Engineer: Which surface of the target, a DUF3168 domain-containing protein, does this 66-residue minibinder cover?

Target: MSIRESIANNLVDTLQAVITPVNIKYVTREPFDFAKLSSAQFPAILVRSAGEDREDSSIGGSITQRMATINYDLICYVKGSVIDTARNNIIAAIEDGLDVDRSRGGFALDTQITQVEIDEGSIDPVGGVIITVRVLYQYNRGAT

Starting binder: DDDEIEELEEMAMFVRLALRLHRILLRRAERNGGRYSREQREDLRNIIANIEAMLAAVEAELAERQ

Structure prediction before any mutation:
């Protein structure tokens, strides 16, 4: 299993375990089956890989490690009578949940939320948030 | 019958939200110039097309039941 796969699995497992300030009901890496999705599954999060940057961190012959930054977009679906409160609750839940262990179970050096974007407008009583998460990890050249 | 209409209306709401969120993602992906690969952008376009088709089908079903 690659380091990237381990990080993605940790993200899903970590978010699925969140129960405060809101219980995250459904987390997946697979596109939703919209015909079967229901409000019972809200808050729901789709975790999508959003690209990776790699750079050589070697200085001289004694350092053979590379650094990689993986970005994930968390597409969050929420429901509530006050939709901005529901958005703020899921943002807080994700931030607190990910901060428990920034190392992604030891596969990464750090985890950061780098962007929060809400859906403008109203589709009462539902709304959304896109949260971009950046994960920094280190690997040996030729091993990922 | 009224329960089925409510379920379709809820599904339409959710599908509209999904469409809005994915269109935001595609707009960002097209501006970022390299963060998303060509394959990832194409996949996102395919996802959006599927959501658009689902919305059209749900809206047609709602219209027929009125």
């Amino acid at each position: 299993m690659s380091i990237r796969e381990s990080i993605a699995n940790n993200l899903v497992d970590t978010l699925q375990a969140v129960i405060t300030p809101v219980n995250i009901k459904y987390v997946t890496r697979e596109p939703f089956d919209f015909a079967k999705l229901s409000s019972a599954q809200f808050p729901a999060i789709l975790v999508r890989s959003a690209g990776e940057d790699r750079e050589d961190s070697s200085i001289g012959g004694s350092i053979t490690q590379r650094m990689a930054t993986i970005n994930y977009d968390l597409i969050c679906y929420v429901k509530g009578s006050v939709i901005d409160t529901a958005r703020n609750n899921i943002i807080a839940a994700i931030e607190d949940g990910l901060d428990v262990d920034r190392s992604r179970g030891g596969f990464a050096l750090d985890t950061q939320i780098t962007q929060v974007e809400i859906d403008e407008g109203s589709i009462d009583p539902v709304g959304g948030v896109i949260i971009t998460v950046r994960v920094l990890y280190q690997y040996n050249r030729g091993a990922t | 019958d009224d329960d089925e209409i409510e379920e379709l209306e809820e599904m339409a709401m959710f599908v509209r939200l999904a469409l809005r969120l994915h269109r935001i993602l595609l707009r960002r992906a097209e501006r970022n110039g390299g963060r998303y690969s060509r394959e990832q952008r194409e996949d996102l376009r395919n996802i959006i097309a599927n959501i658009e088709a689902m919305l059209a089908a749900v809206e047609a079903e709602l219209a027929e039941r009125q």

Analyst: A face of strands, bordered by loops and a helical patch. The binder's first helix lies across it, with its second alongside. Structures and outcomes here are all computed, not measured.

Engineer: Trial 1 makes M13R, R16S and R20M in the first helix. M13 touches target I123, P125 and V126, R16 grazes I123, and R20 salt-bridges target D119. True or false: predicted binding weakens.

Analyst: False; it is about equal, so the starting design stays. R13 keeps only I123, while M20 rests against target D119 and E120. The salt bridge appears dispensable.

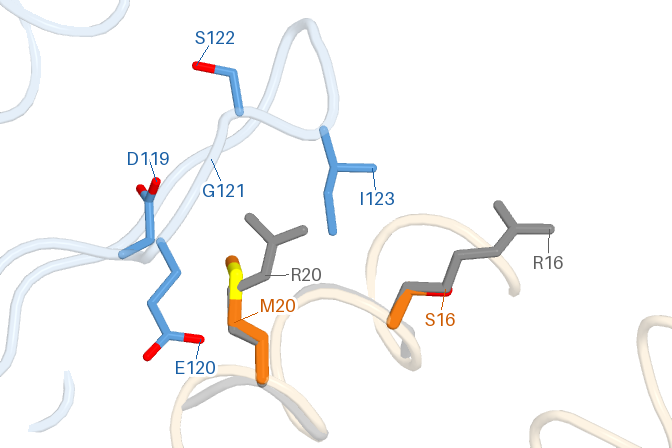
R20M and R16S near target D119 and I123, with old side chains gray, new ones orange and target residues blue. Only one of the repeated predictions is pictured each time, with dashes for its possible hydrogen bonds; some don't hold up in repeat predictions, and the text doesn't count them.

Engineer: Next come E10F, R20K and Q40S. E10 hydrogen-bonds to target S39, R20 pairs with D119, and second-helix Q40 skims target R48. Is predicted binding tighter?

Analyst: No, about as tight, so nothing is kept. F10 meets target S38, S39 and F42, perhaps offsetting its lost hydrogen bond. K20 still bonds to target E120's backbone.

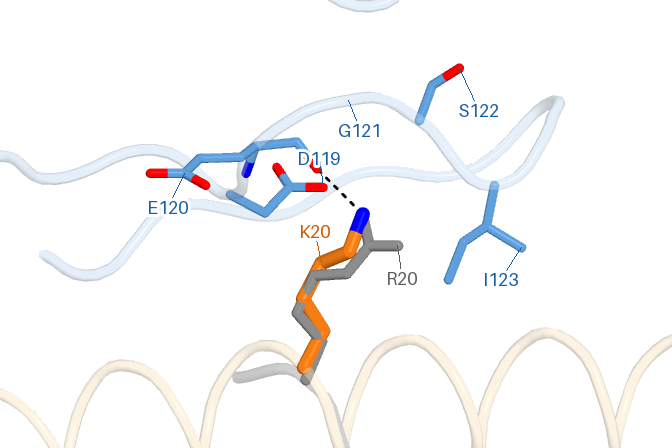
R20K beside target D119 and E120.

Engineer: What about F14Y with L17F? F14 sits among target F32, F34, L37, F42 and Y77; L17 touches Y77, I123, V126 and G127. Is predicted binding preserved?

Analyst: No, it is greatly reduced. Y14 leaves target F32, F34 and Y77, while F17 also reaches G128. The extra bulk may unseat the helix.

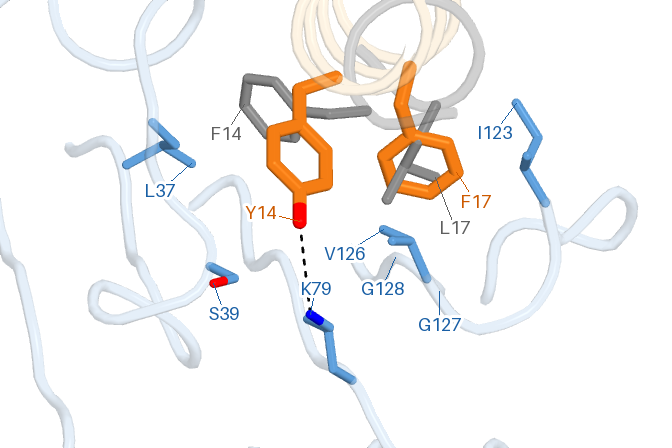
L17F and F14Y near target L37, V126 and G128.

Engineer: Take E7M, V15I and R35Q. E7 has no stable partner, V15 touches target F34, and R35, in the binder's loop, touches target N71. Does predicted binding change?

Analyst: Yes, it strengthens, making this the best design so far. M7 stays free, I15 keeps F34, and Q35 brushes target A50, G51 and N71. These contacts don't explain the gain.

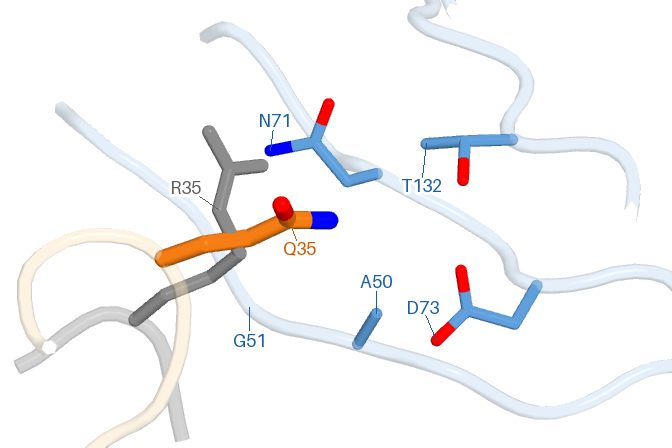
R35Q near target A50, G51 and N71.

Engineer: On that design, I24 touches target D119 and I130, and Q40 grazes target R48 through G51. Is I24K with Q40I a predicted downgrade?

Analyst: Yes, a downgrade. K24 salt-bridges D119 and I40 touches A50, but binder Y36 loses target A50 and its hydrogen bond to D73. That loss may outweigh the new charge pair.

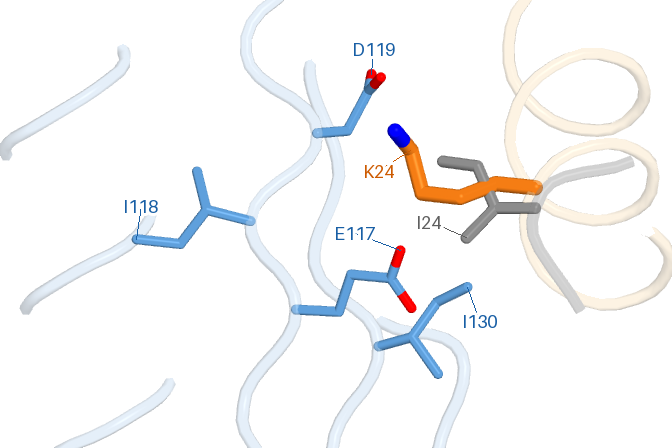
I24K near target E117, D119 and I130.

Engineer: Now A18R, L21I and M54K. A18 touches target F34 and Y77, L21 covers target I75, Y77, G128 and I130, and second-helix M54 touches F34. True or false: predicted binding weakens.

Analyst: True, severely. All three lose partners, and binder M11 and I15 also leave F34. Long charged side chains probably suit that aromatic patch poorly.

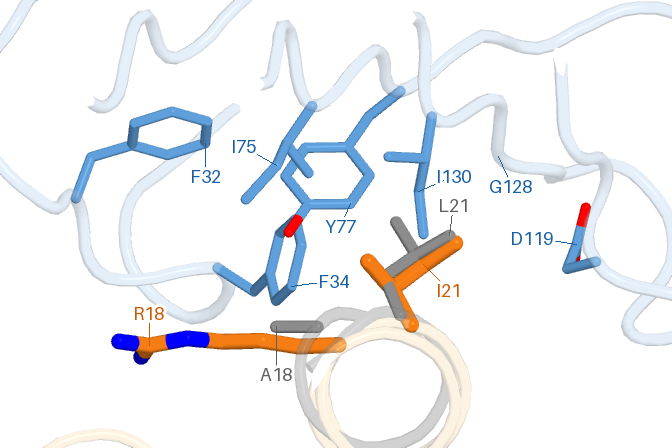
L21I and A18R near target F34, I75 and Y77.

Engineer: R20 touches target D119 and I123, and second-helix I47 skims target R48. Is R20A with I47H predicted to bind more tightly?

Analyst: No, less tightly. A20 has no lasting contact, H47 meets target P31, and binder I24 loses D119. Alanine may be too short, though histidine could be responsible.

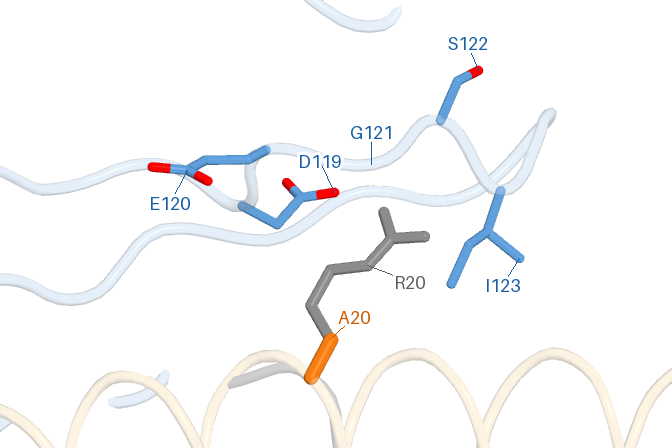
R20A beside target D119 and I123.

Engineer: L17 lies against target Y77 and V126, and M54 against target F34. Is predicted binding preserved with L17M and M54R?

Analyst: No, it is reduced. M17 keeps its partners and adds target S122, but R54 leaves F34 and only grazes target A35. As with lysine, positive charge seems poorly suited there.

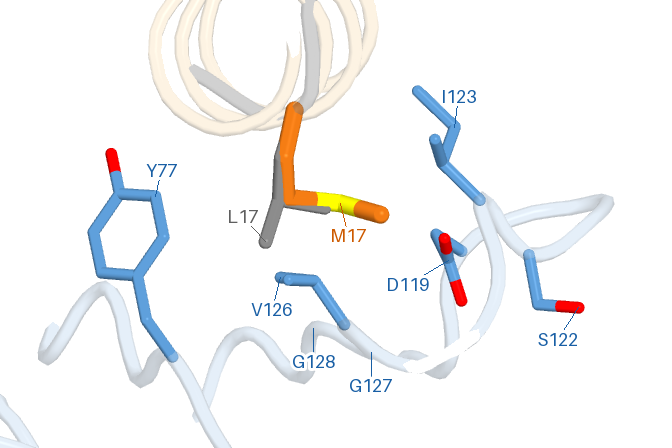
L17M near target Y77, S122 and V126.

Engineer: Consider I15M, L17V and L21N. I15 touches target F34, while both leucines touch target Y77 and nearby strand residues. Does predicted binding change?

Analyst: Yes, it weakens sharply, and no reliable placement emerges. Shortening one leucine and making the other polar plausibly undermines the hydrophobic center.

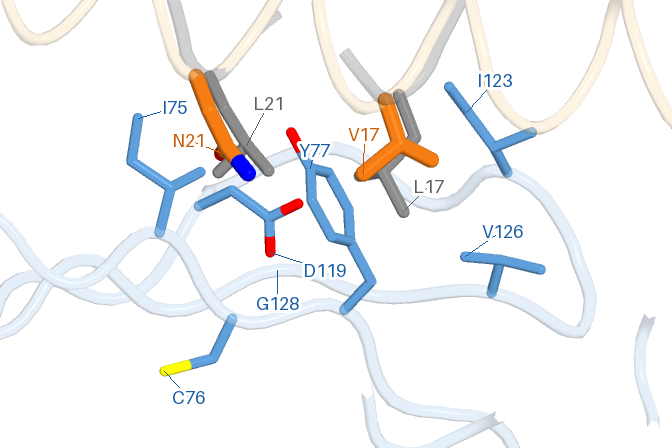
L21N and L17V with target I75, Y77 and V126.

Engineer: Then M13A, I24M and M54Q. M13 touches target I123, P125 and V126; I24, target D119 and I130; M54, target F34. Is this a predicted downgrade?

Analyst: No, an upgrade, and all three carry forward. A13 makes only light contact, M24 extends to target E117, and Q54 hydrogen-bonds to the backbone of target F32 and F34. Its neutral amide may suit that edge, though no swap is isolated.

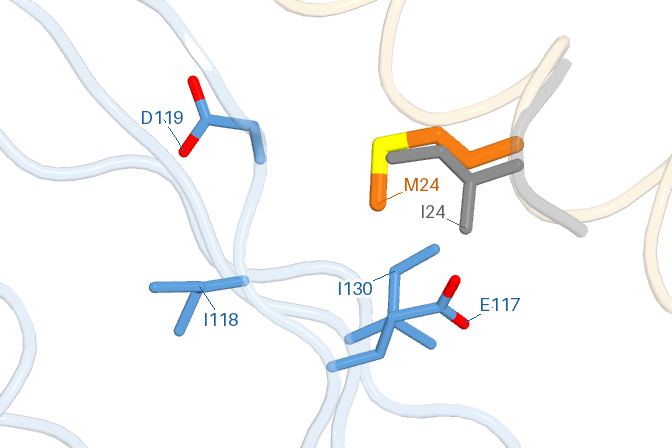
I24M near target E117, D119 and I130.

Engineer: E10 now salt-bridges target K79, and Q40 hydrogen-bonds to target A50's backbone. True or false: E10G with Q40H weakens predicted binding.

Analyst: True. Both bonds vanish, although H40 still touches A50, and binder Y36 again loses its bond to target D73. Glycine may also loosen the helix.

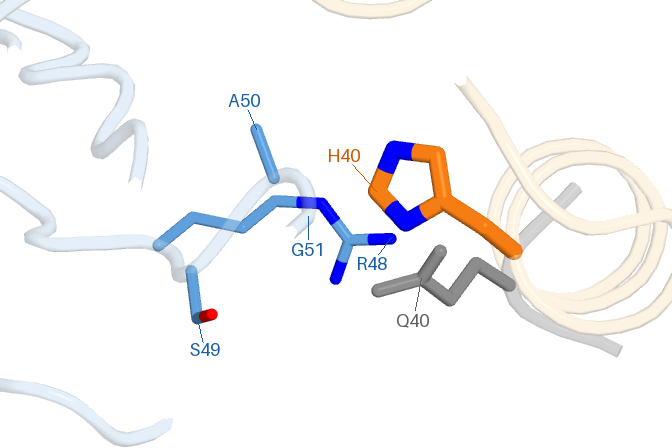
Q40H beside target R48 and A50.

Engineer: Next are E10N, F14S and I15V. E10 pairs with target K79, F14 touches target F34, F42, K79 and V126, and I15 touches F34. Is predicted binding tighter?

Analyst: No, far weaker. N10 disengages, V15 keeps F34, and S14 only brushes the hydrophobic patch. Serine probably leaves the ring's space unfilled.

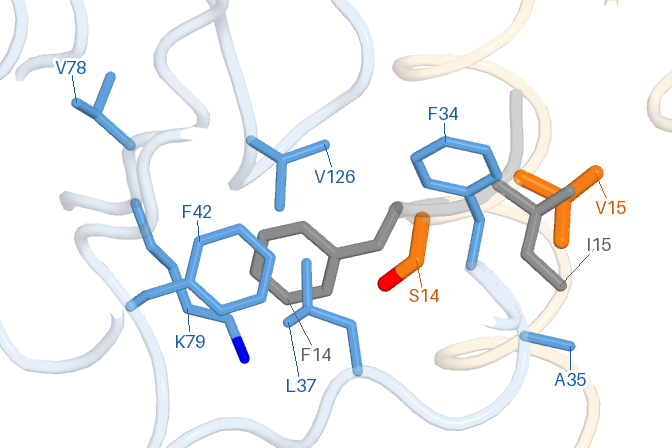
F14S and I15V near target F34, F42 and K79.

Engineer: L17 touches target Y77 and V126 through G128, R20 pairs with target D119, and L21 spans target I75, Y77, G128 and I130. Is predicted binding preserved with L17Y, R20Q and L21I?

Analyst: No, it falls steeply. Y17 hydrogen-bonds to the backbone of target G121 and G128, and Q20 to D119, but Y77 loses both leucine contacts and I21 keeps only I130. The new bonds apparently cannot replace that packing.

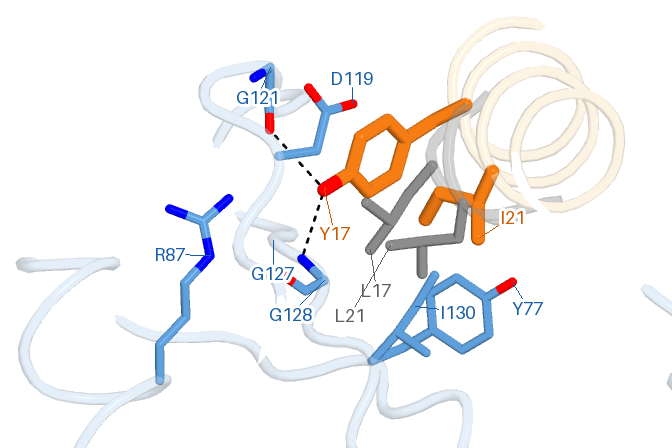
L17Y and L21I near target Y77, G121 and I130.

Engineer: A13 skims target I123 and V126, L21 covers the strands around target I75, and L25 touches target D73. Do A13K, L21Q and L25F affect predicted binding?

Analyst: Yes, they weaken it greatly, leaving no trustworthy bound structure. A polar amide at binder position 21 is again a suspect, though either other swap could contribute.

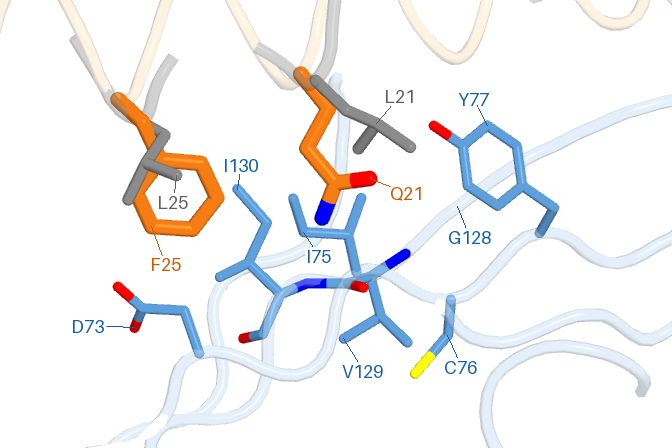
L21Q and L25F, laid onto the earlier design's pose, near target D73, I75 and I130.

Engineer: A18 touches target F34 and Y77, and I47 now touches target P31. Is A18S with I47D a predicted downgrade?

Analyst: No, an upgrade, so both are kept. Small S18 retains its neighbors and hydrogen-bonds to Y77. D47 salt-bridges target R48, taking over from binder D43. Either pairing could explain the gain.

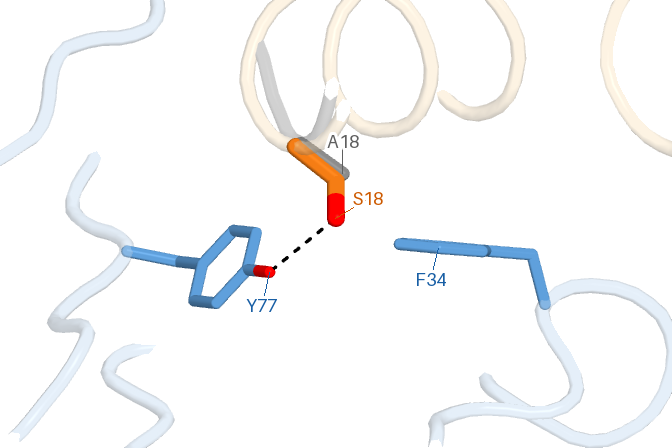
A18S beside target F34 and Y77.

Engineer: R20 bonds to target D119 and E120, and L21 touches target I75, Y77, G128 and I130. True or false: R20V with L21M weakens predicted binding.

Analyst: False; it is about equal, so the best design so far stands. V20 only grazes target E120 and I123, but M21 keeps all of leucine's partners, probably because it is hydrophobic and reaches far enough.

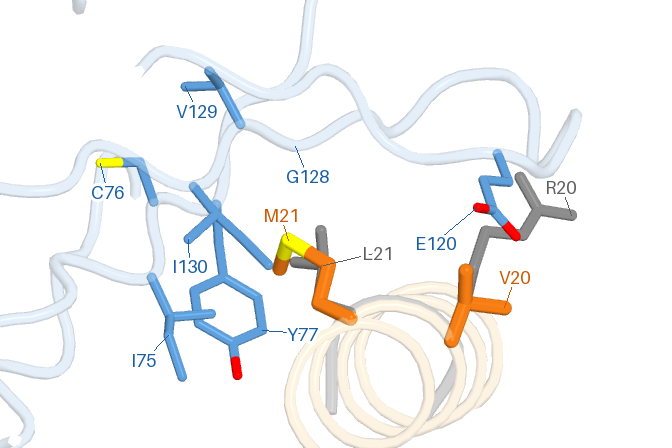
L21M and R20V near target I75, Y77 and E120.

Engineer: Which design is best overall?

Analyst: The one carrying E7M, M13A, V15I, A18S, I24M, R35Q, I47D and M54Q. It is predicted to bind far better than the start, with a confidently modelled interface.

Final binder: DDDEIEMLEEMAAFIRLSLRLHRMLLRRAERNGGQYSREQREDLRNDIANIEAQLAAVEAELAERQ

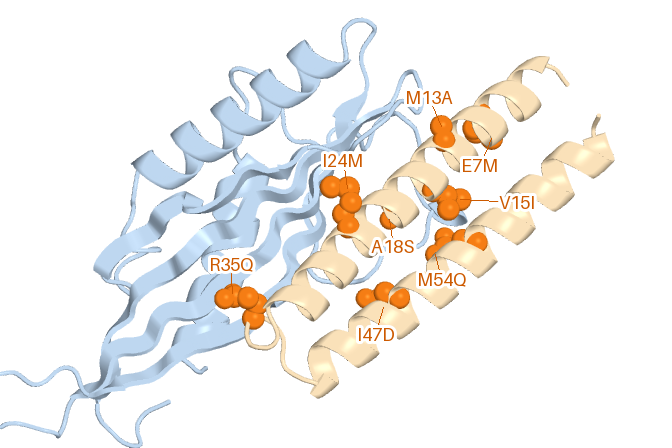
The final complex, target pale blue and binder pale orange, with changed side chains as orange spheres.

Engineer: So what does this target want?

Analyst: The predictions favor a hydrophobic center on the binder's first helix: phenylalanine at 14 against target F34 and F42, leucine at 17 against target Y77 and V126, and leucine or methionine at 21 over target I75 and I130. Position 18 suits something small, such as serine beside Y77.

Around that, they favor binder E10 facing target K79, M24 over I130, R28 and Y36 engaging target D73, an acid at 47 facing target R48, and glutamine at 40 and 54 for backbone hydrogen bonds. Binder positions 13 and 20 look more forgiving.

Since swaps always come in groups, the cautions are inferences: avoid serine or tyrosine at 14, aromatic rings at 17, polar or beta-branched residues at 21, and positive charges at 18 or 54.